Designing a nanobody against Pyrobaculum aerophilum archaemetzincin

The target is archaemetzincin from Pyrobaculum aerophilum.

Target sequence: MRPRITVVAPSRIKPLEIPEFTTIWQFKDIDISHFLDLARGQCRADKVVEALSNGVKSPTVYVLDCDGYYPGLNFVFGLAVPVLKTAVVFTARLVGPRFEERLVKEITHEAGHLYGLAHCANPSCVMYFSNSLLDTDRKSPYFCPKCRENLARIL

Starting nanobody, numbered sequentially rather than by an antibody scheme: QWQLVESGGGLVQAGGSLRLSCTASGFILRDYLSGWYRQTAGNEREWVAFIDGEDSLYYADSVKGRFTISRDNAKNTVYLQMNSLKPEDTAVYYCAAFDLIGQSYSWGQGTPVTVSS

All structures and binding effects described here come from a structure prediction model, and none has been measured in a laboratory.

What happens with D31F, which puts an aromatic ring in place of the binder's Asp31, a CDR1 residue that makes no lasting contact with the target?

Prediction: The variant scores slightly below the starting design, which remains the current lead. The model cannot place it reliably on the target, so no contact explains the dip.

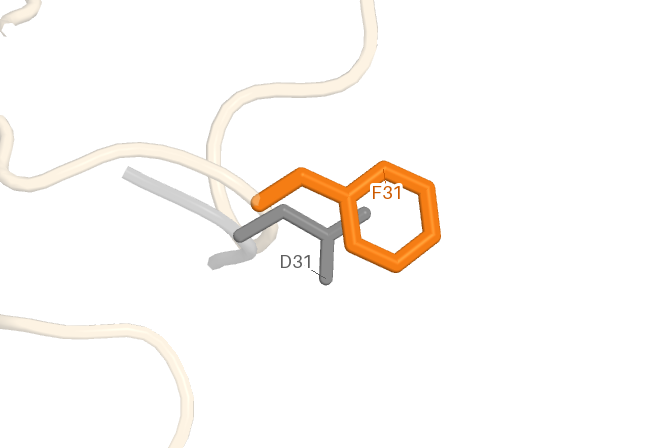
D31F, with no target residue near enough to draw; close-ups show the old side chain in gray, the new one in orange and target residues in blue. The close-ups each come from a single predicted structure, whose polar contacts are dashed; the text follows the consensus of the predictions, so the two can differ.

What if two CDR3 substitutions join it, in D31F/G102Q/Q103E? The binder's Gly102 makes a backbone hydrogen bond to target His119. Its neighbor Gln103 hydrogen-bonds to the backbone of target Ala80 and rests against Ala80, His113 and His119.

Prediction: Predicted affinity falls sharply, and the pose is uncertain. Glutamate lacks the hydrogen-bond donor of glutamine, and replacing glycine restricts the loop, so either could be costly.

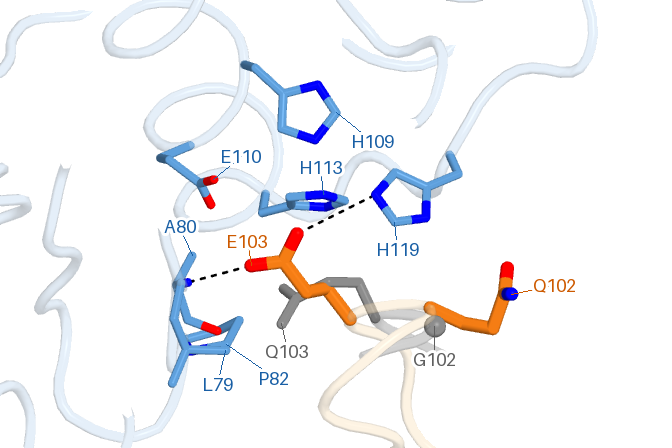
Q103E and G102Q, with target residues including Ala80, His113 and His119.

How does E54W/I101S/Q103L fare? The binder's Glu54, in CDR2, forms salt bridges with target Arg44 and Lys47, while Ile101, in CDR3, lies against target Tyr70 and Leu73. Binder Gln103 trades its amide for a nonpolar tip.

Prediction: It comes out far behind in the prediction, with no dependable pose. A charge, a hydrophobic contact and a hydrogen-bonding group all go at once, and their effects cannot be separated.

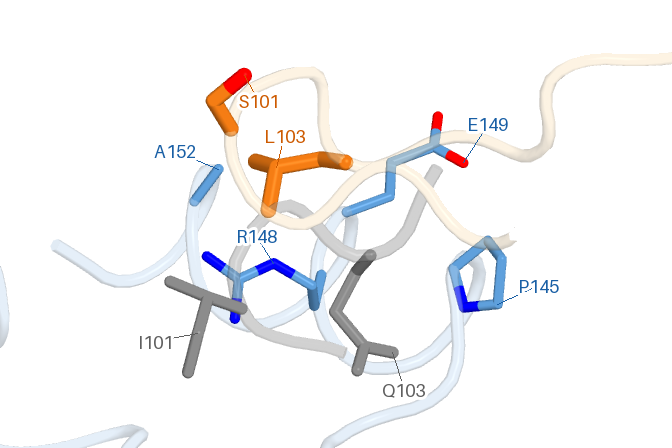
Q103L and I101S, with the old binder laid onto the new pose, near target Pro145, Arg148, Glu149 and Ala152.

What would you expect from E54D/S56K/F98K? It shortens the binder's salt-bridging Glu54 and puts lysines at Ser56, which grazes target Lys47 and Glu50, and at Phe98, a CDR3 residue resting on target Pro82.

Prediction: This variant is expected to be a much weaker binder. Its placement is unresolved, but lysine seems a poor replacement for a ring against proline, and aspartate may fall short of the target's positive charges.

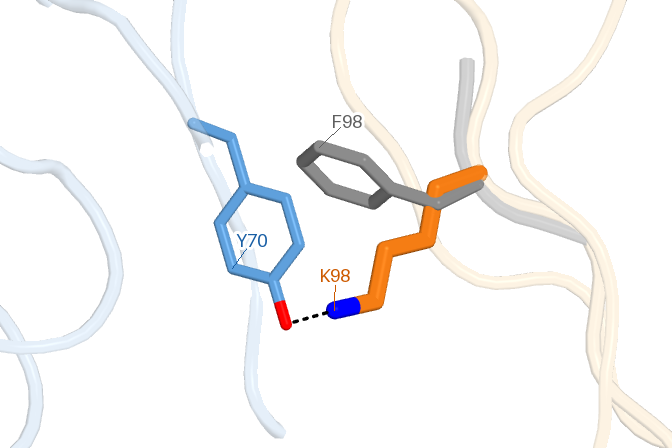
F98K, with the old binder laid onto the new pose, near target Tyr70.

And D52K/Y58R/F98L/Q103F? In the binder's CDR2, Asp52 sits near the like charge of target Glu50, while Tyr58 hydrogen-bonds to that glutamate and leans on both it and target Leu84. The other two substitutions alter the residues facing target Pro82 and Ala80.

Prediction: It scores only slightly below the current lead, though again without a trustworthy pose. Positive charges near target Glu50 might offset losses in CDR3, but that is conjecture.

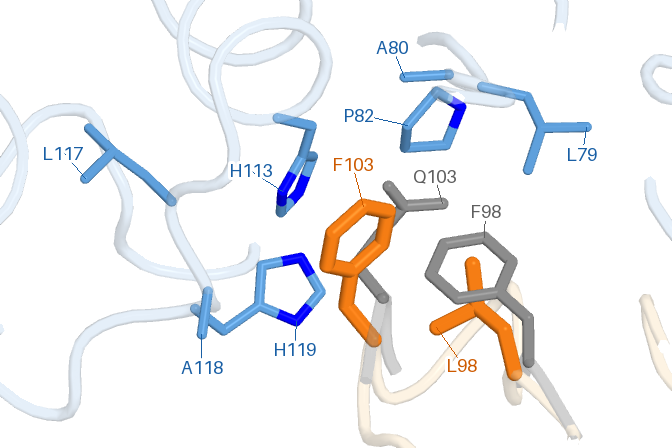
Q103F and F98L, with target residues including Ala80, Pro82, His113 and His119.

What does D55G/Y58F/S104E do? The binder's Tyr58 gives up the hydroxyl it uses to bond with target Glu50. Neither Asp55 in CDR2 nor Ser104 in CDR3 touches the target consistently.

Prediction: Predicted affinity rises greatly, and all three substitutions enter the current lead. Binder Phe58 still lies against target Glu50, without the hydrogen bond, while Gly55 and Glu104 find no stable partner. These contacts do not explain so large a gain. Glycine may ease the CDR2 turn, but no substitution can be credited alone.

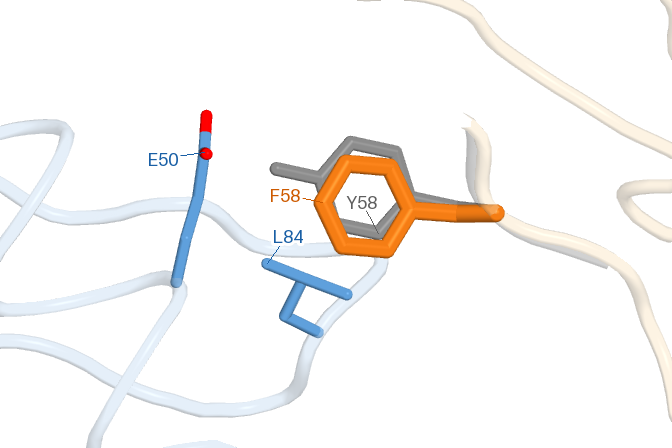
Y58F beside target Glu50 and Leu84.

From this new lead, where does D52N/E54G/F58Y/E104P land? The binder's Asp52 now pairs with target Lys47, though it is still near target Glu50, and binder Glu54 bridges to target Arg44 and Lys47. Both lose their charge, while binder Phe58 regains its hydroxyl and the unengaged Glu104 becomes proline.

Prediction: It lands far behind in the prediction, and the model settles on no clear pose. Losing the salt bridges is a plausible cause, as is a proline constraining CDR3.

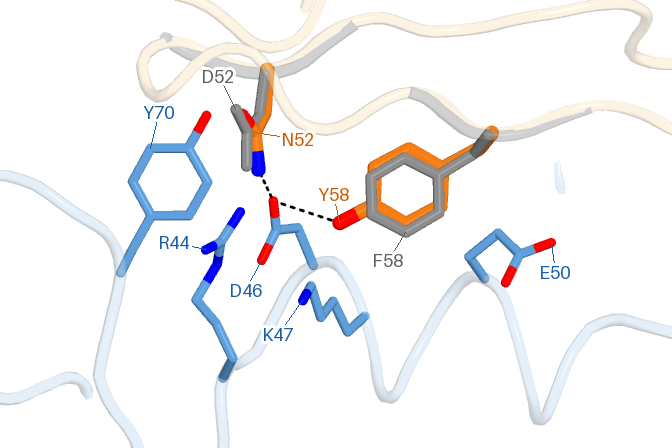
F58Y and D52N, with the old binder laid onto the new pose, near target residues including Arg44, Lys47 and Glu50.

How about R30T/S34T/D52N/S56R? The binder's Arg30 and Ser34, in CDR1, have no regular target partner. Its Asp52 sits by target Lys47 and Glu50, and its Ser56 only brushes the same pair.

Prediction: The variant comes out slightly ahead in the prediction and becomes the current lead. Binder Asn52 hydrogen-bonds to target Glu50, and binder Arg56 lies along that glutamate and forms a salt bridge with it. Turning repulsion into attraction probably helps, perhaps tempered by the lost pairing between position 52 and target Lys47.

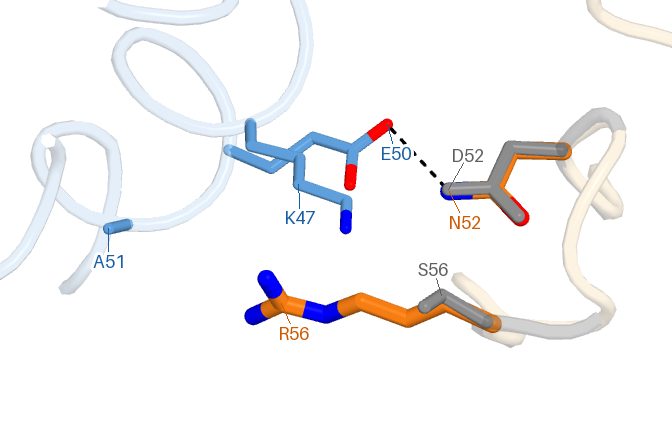
S56R and D52N beside target Lys47, Glu50 and Ala51.

What follows from E54Q/R56K/L100Y/G102H? The first two substitutions alter the binder's salt-bridging CDR2 residues. In CDR3, Leu100 nestles against target Tyr70 and Val81, and Gly102 has its backbone bond to target His119.

Prediction: The set is predicted to diminish binding. Binder Tyr100 keeps the leucine's partners, reaches target Asp46 and Leu79, and hydrogen-bonds to target Glu50, while binder His102 preserves the backbone bond. However, Gln54 and Lys56 only skim the target. The lost salt bridges appear to outweigh the added contact.

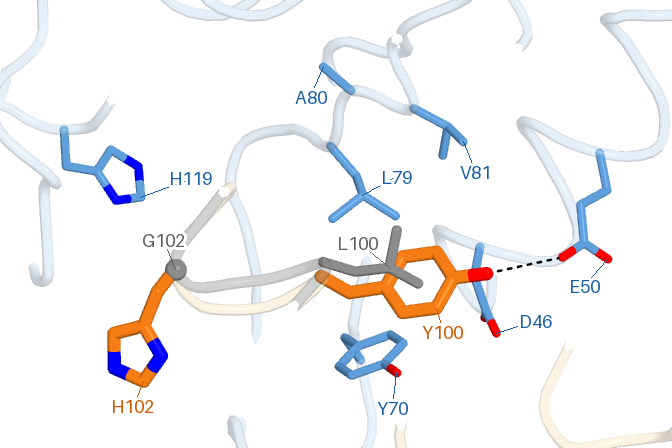
L100Y and G102H, with target residues including Asp46, Glu50, Tyr70, Val81 and His119.

How does T34S/N52S/G55D/R56S compare? Serines replace the binder's Asn52 and Arg56, both partners of target Glu50. Its Thr34 and Gly55, which make no persistent contact, return to their starting identities.

Prediction: It scores about level with the current lead and is not kept. Binder Ser52 lets go of target Glu50, but Ser56 takes up a hydrogen bond to it, and binder Glu54 settles against target Arg44. These contacts may compensate. The result also suggests that Gly55 is not essential.

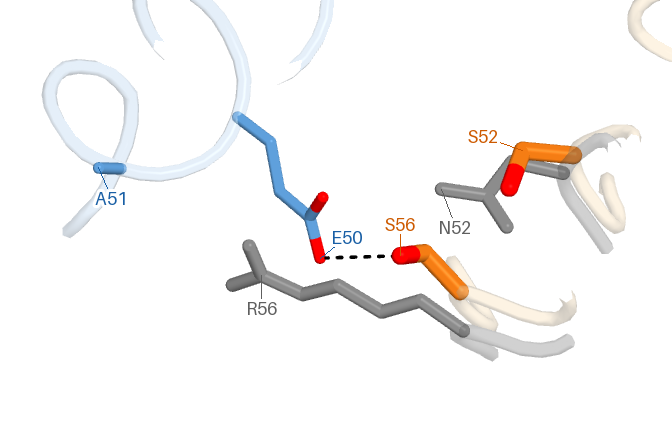
R56S and N52S beside target Glu50 and Ala51.

What is the effect of I28L, which moves the branch point of a CDR1 side chain that has no sustained contact with the target?

Prediction: Predicted affinity is essentially unchanged, and the lead keeps Ile28. The leucine also stays off the target. Binder Gln103 picks up packing against target Ala80, to no evident benefit.

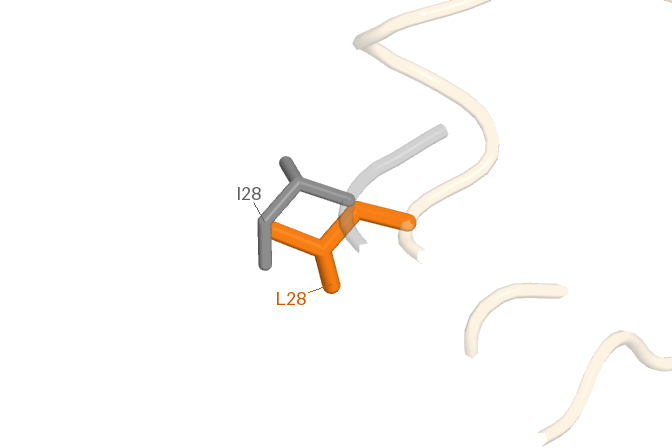
I28L, with no target residue close enough to show.

And L57T, which puts a smaller, polar side chain at the binder's Leu57, a CDR2 residue likewise without a regular target partner?

Prediction: It is predicted to boost binding slightly and joins the current lead. Thr57 does not engage the target either, and neighboring Arg56 eases off target Glu50, so the contacts offer no explanation. A subtle change in loop shape is possible.

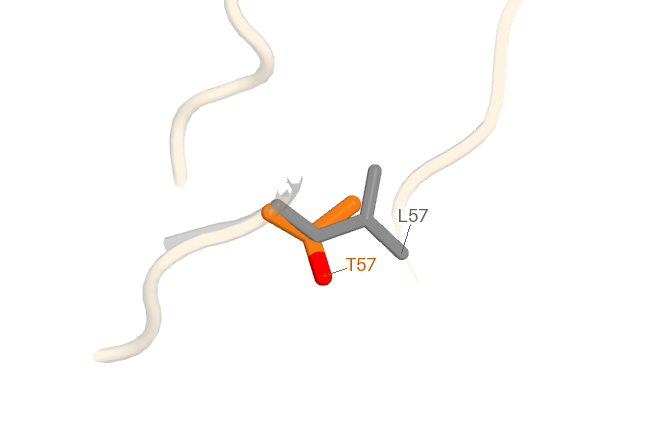
L57T, with no target residue within drawing range.

What comes of F50M/F98L/Q103D? The binder's Phe50, in CDR2, covers target Val83, and its Phe98 covers target Pro82. Binder Gln103 still bonds to the backbone of target Ala80 and touches His113 and His119.

Prediction: The variant scores far below the current lead and has no reliable pose. Removing both rings may loosen the hydrophobic contact, and aspartate is shorter than glutamine and lacks its donor group.

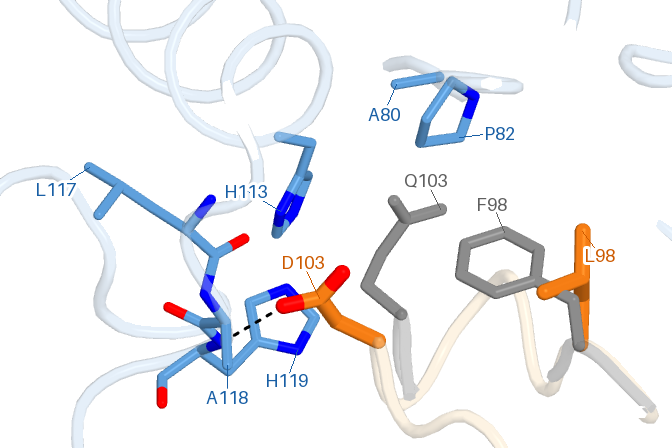
Q103D and F98L, with target residues including Ala80, Pro82, His113 and His119.

What does R56S do alone? In the current lead, the binder's Arg56 makes only glancing contact with target Glu50 and Ala51.

Prediction: The variant is expected to bind about equally well, and Arg56 stays. Serine makes no lasting contact, and binder Glu54 loses its salt bridge to target Lys47. Apparently neither the arginine nor that particular bridge is indispensable here.

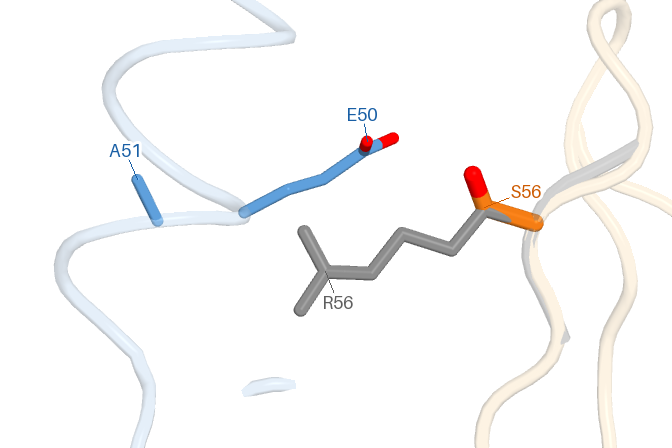
R56S near target Glu50 and Ala51.

How does the lead respond to F50I/E54R/Q103T? It replaces the binder's ring over target Val83, reverses the charge facing target Arg44 and Lys47, and shortens the side chain reaching the backbone of target Ala80.

Prediction: Predicted affinity falls steeply. Binder Ile50 still meets target Val83. Arg54 finds salt bridges with target Asp46 and Glu50 but sits near the positive target Arg44. Thr103 touches target His113 and bonds to the backbone of His119 instead of Ala80. Elsewhere in CDR3, Ile101 gains a backbone bond to target His119 and Leu100 leaves target Val81. Charge repulsion and a shifted loop may cost more than the new bonds return.

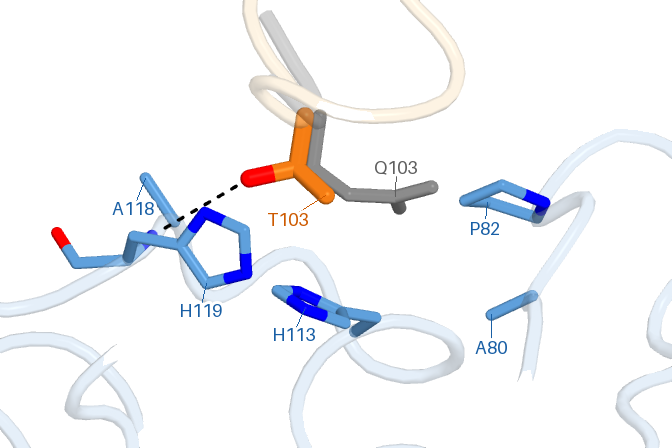
Q103T among target Ala80, Pro82, His113, Ala118 and His119.

What about F58N alone, which puts a small amide where the binder's ring lies across target Glu50 and Leu84?

Prediction: This is expected to be a far weaker binder. Asn58 scarcely reaches target Leu84 and no longer rests on Glu50. As the only substitution, it isolates the importance of position 58, most likely as a broad packing surface.

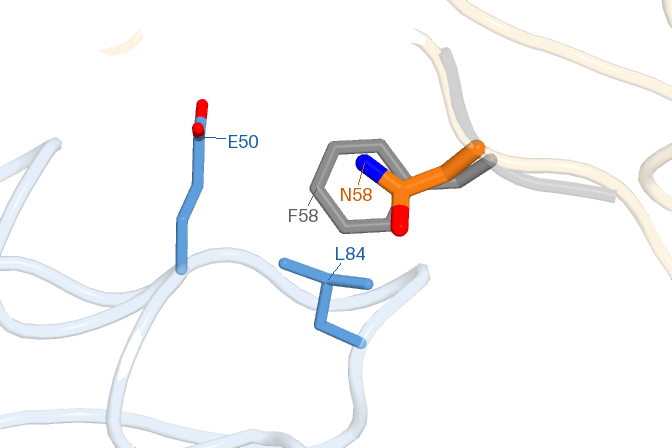
F58N beside target Glu50 and Leu84.

How does N52S fare by itself, shortening the binder side chain that hydrogen-bonds to target Glu50?

Prediction: It comes out behind in the prediction. Ser52 loses the bond, and binder Phe58 slips off target Glu50, although binder Arg56 now lies against that glutamate and bonds to its backbone. Asparagine's reach seems useful. Serine was tolerated here earlier, possibly because the accompanying Ser56 supplied a replacement hydrogen bond.

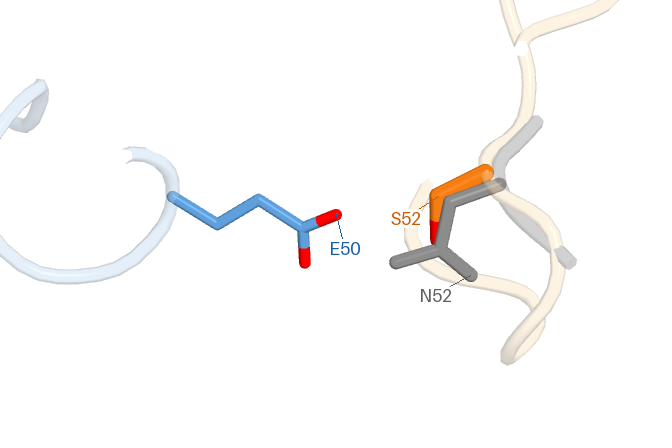
N52S beside target Glu50.

The best design overall is the lead established by L57T. It carries R30T/S34T/D52N/D55G/S56R/L57T/Y58F/S104E, scores far above the starting nanobody and has a confidently predicted interface.

Final sequence: QWQLVESGGGLVQAGGSLRLSCTASGFILTDYLTGWYRQTAGNEREWVAFINGEGRTFYADSVKGRFTISRDNAKNTVYLQMNSLKPEDTAVYYCAAFDLIGQEYSWGQGTPVTVSS

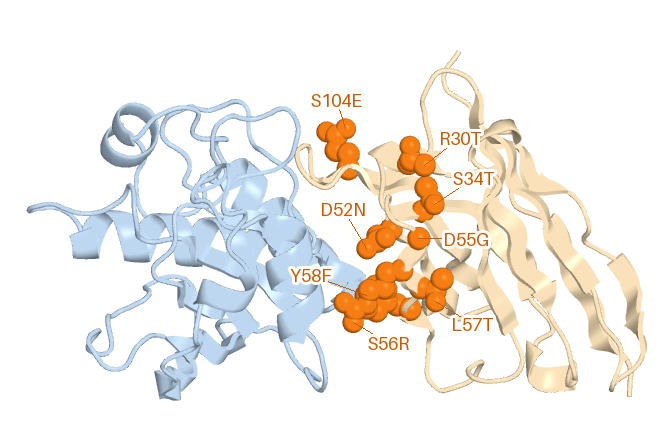
The whole final complex, with the target in pale blue, the binder in pale orange and side chains that differ from the start as orange spheres.

Against this target, the predictions favor a CDR2 that matches a patch of mixed charge. The clearest requirement is a large packing side chain at binder position 58, where phenylalanine spans target Glu50 and Leu84. Position 52 does well with a neutral hydrogen-bond donor, asparagine, aimed at target Glu50. Position 54 appears to want glutamate opposite target Arg44 and Lys47: every variant replacing it falls behind, though each also carries other substitutions. Binder position 56 is more forgiving.

The favored design also keeps its hydrophobic contacts, with framework Trp47 and CDR2 Phe50 on target Val83, binder Phe98 on target Pro82, binder Leu100 on target Tyr70 and Val81, and binder Ile101 on target Tyr70 and Leu73. Its Gln103 offers an amide to the backbone of target Ala80, beside His113 and His119. None of these positions is varied alone, so their individual weight is inferred.

The predictions argue against a small polar residue at binder position 58 and, less directly, against removing or reversing the charge at 54, placing a charge at 98, or exchanging the glutamine at 103. Extra contacts do not improve predicted binding in these variants when established ones are given up to make them.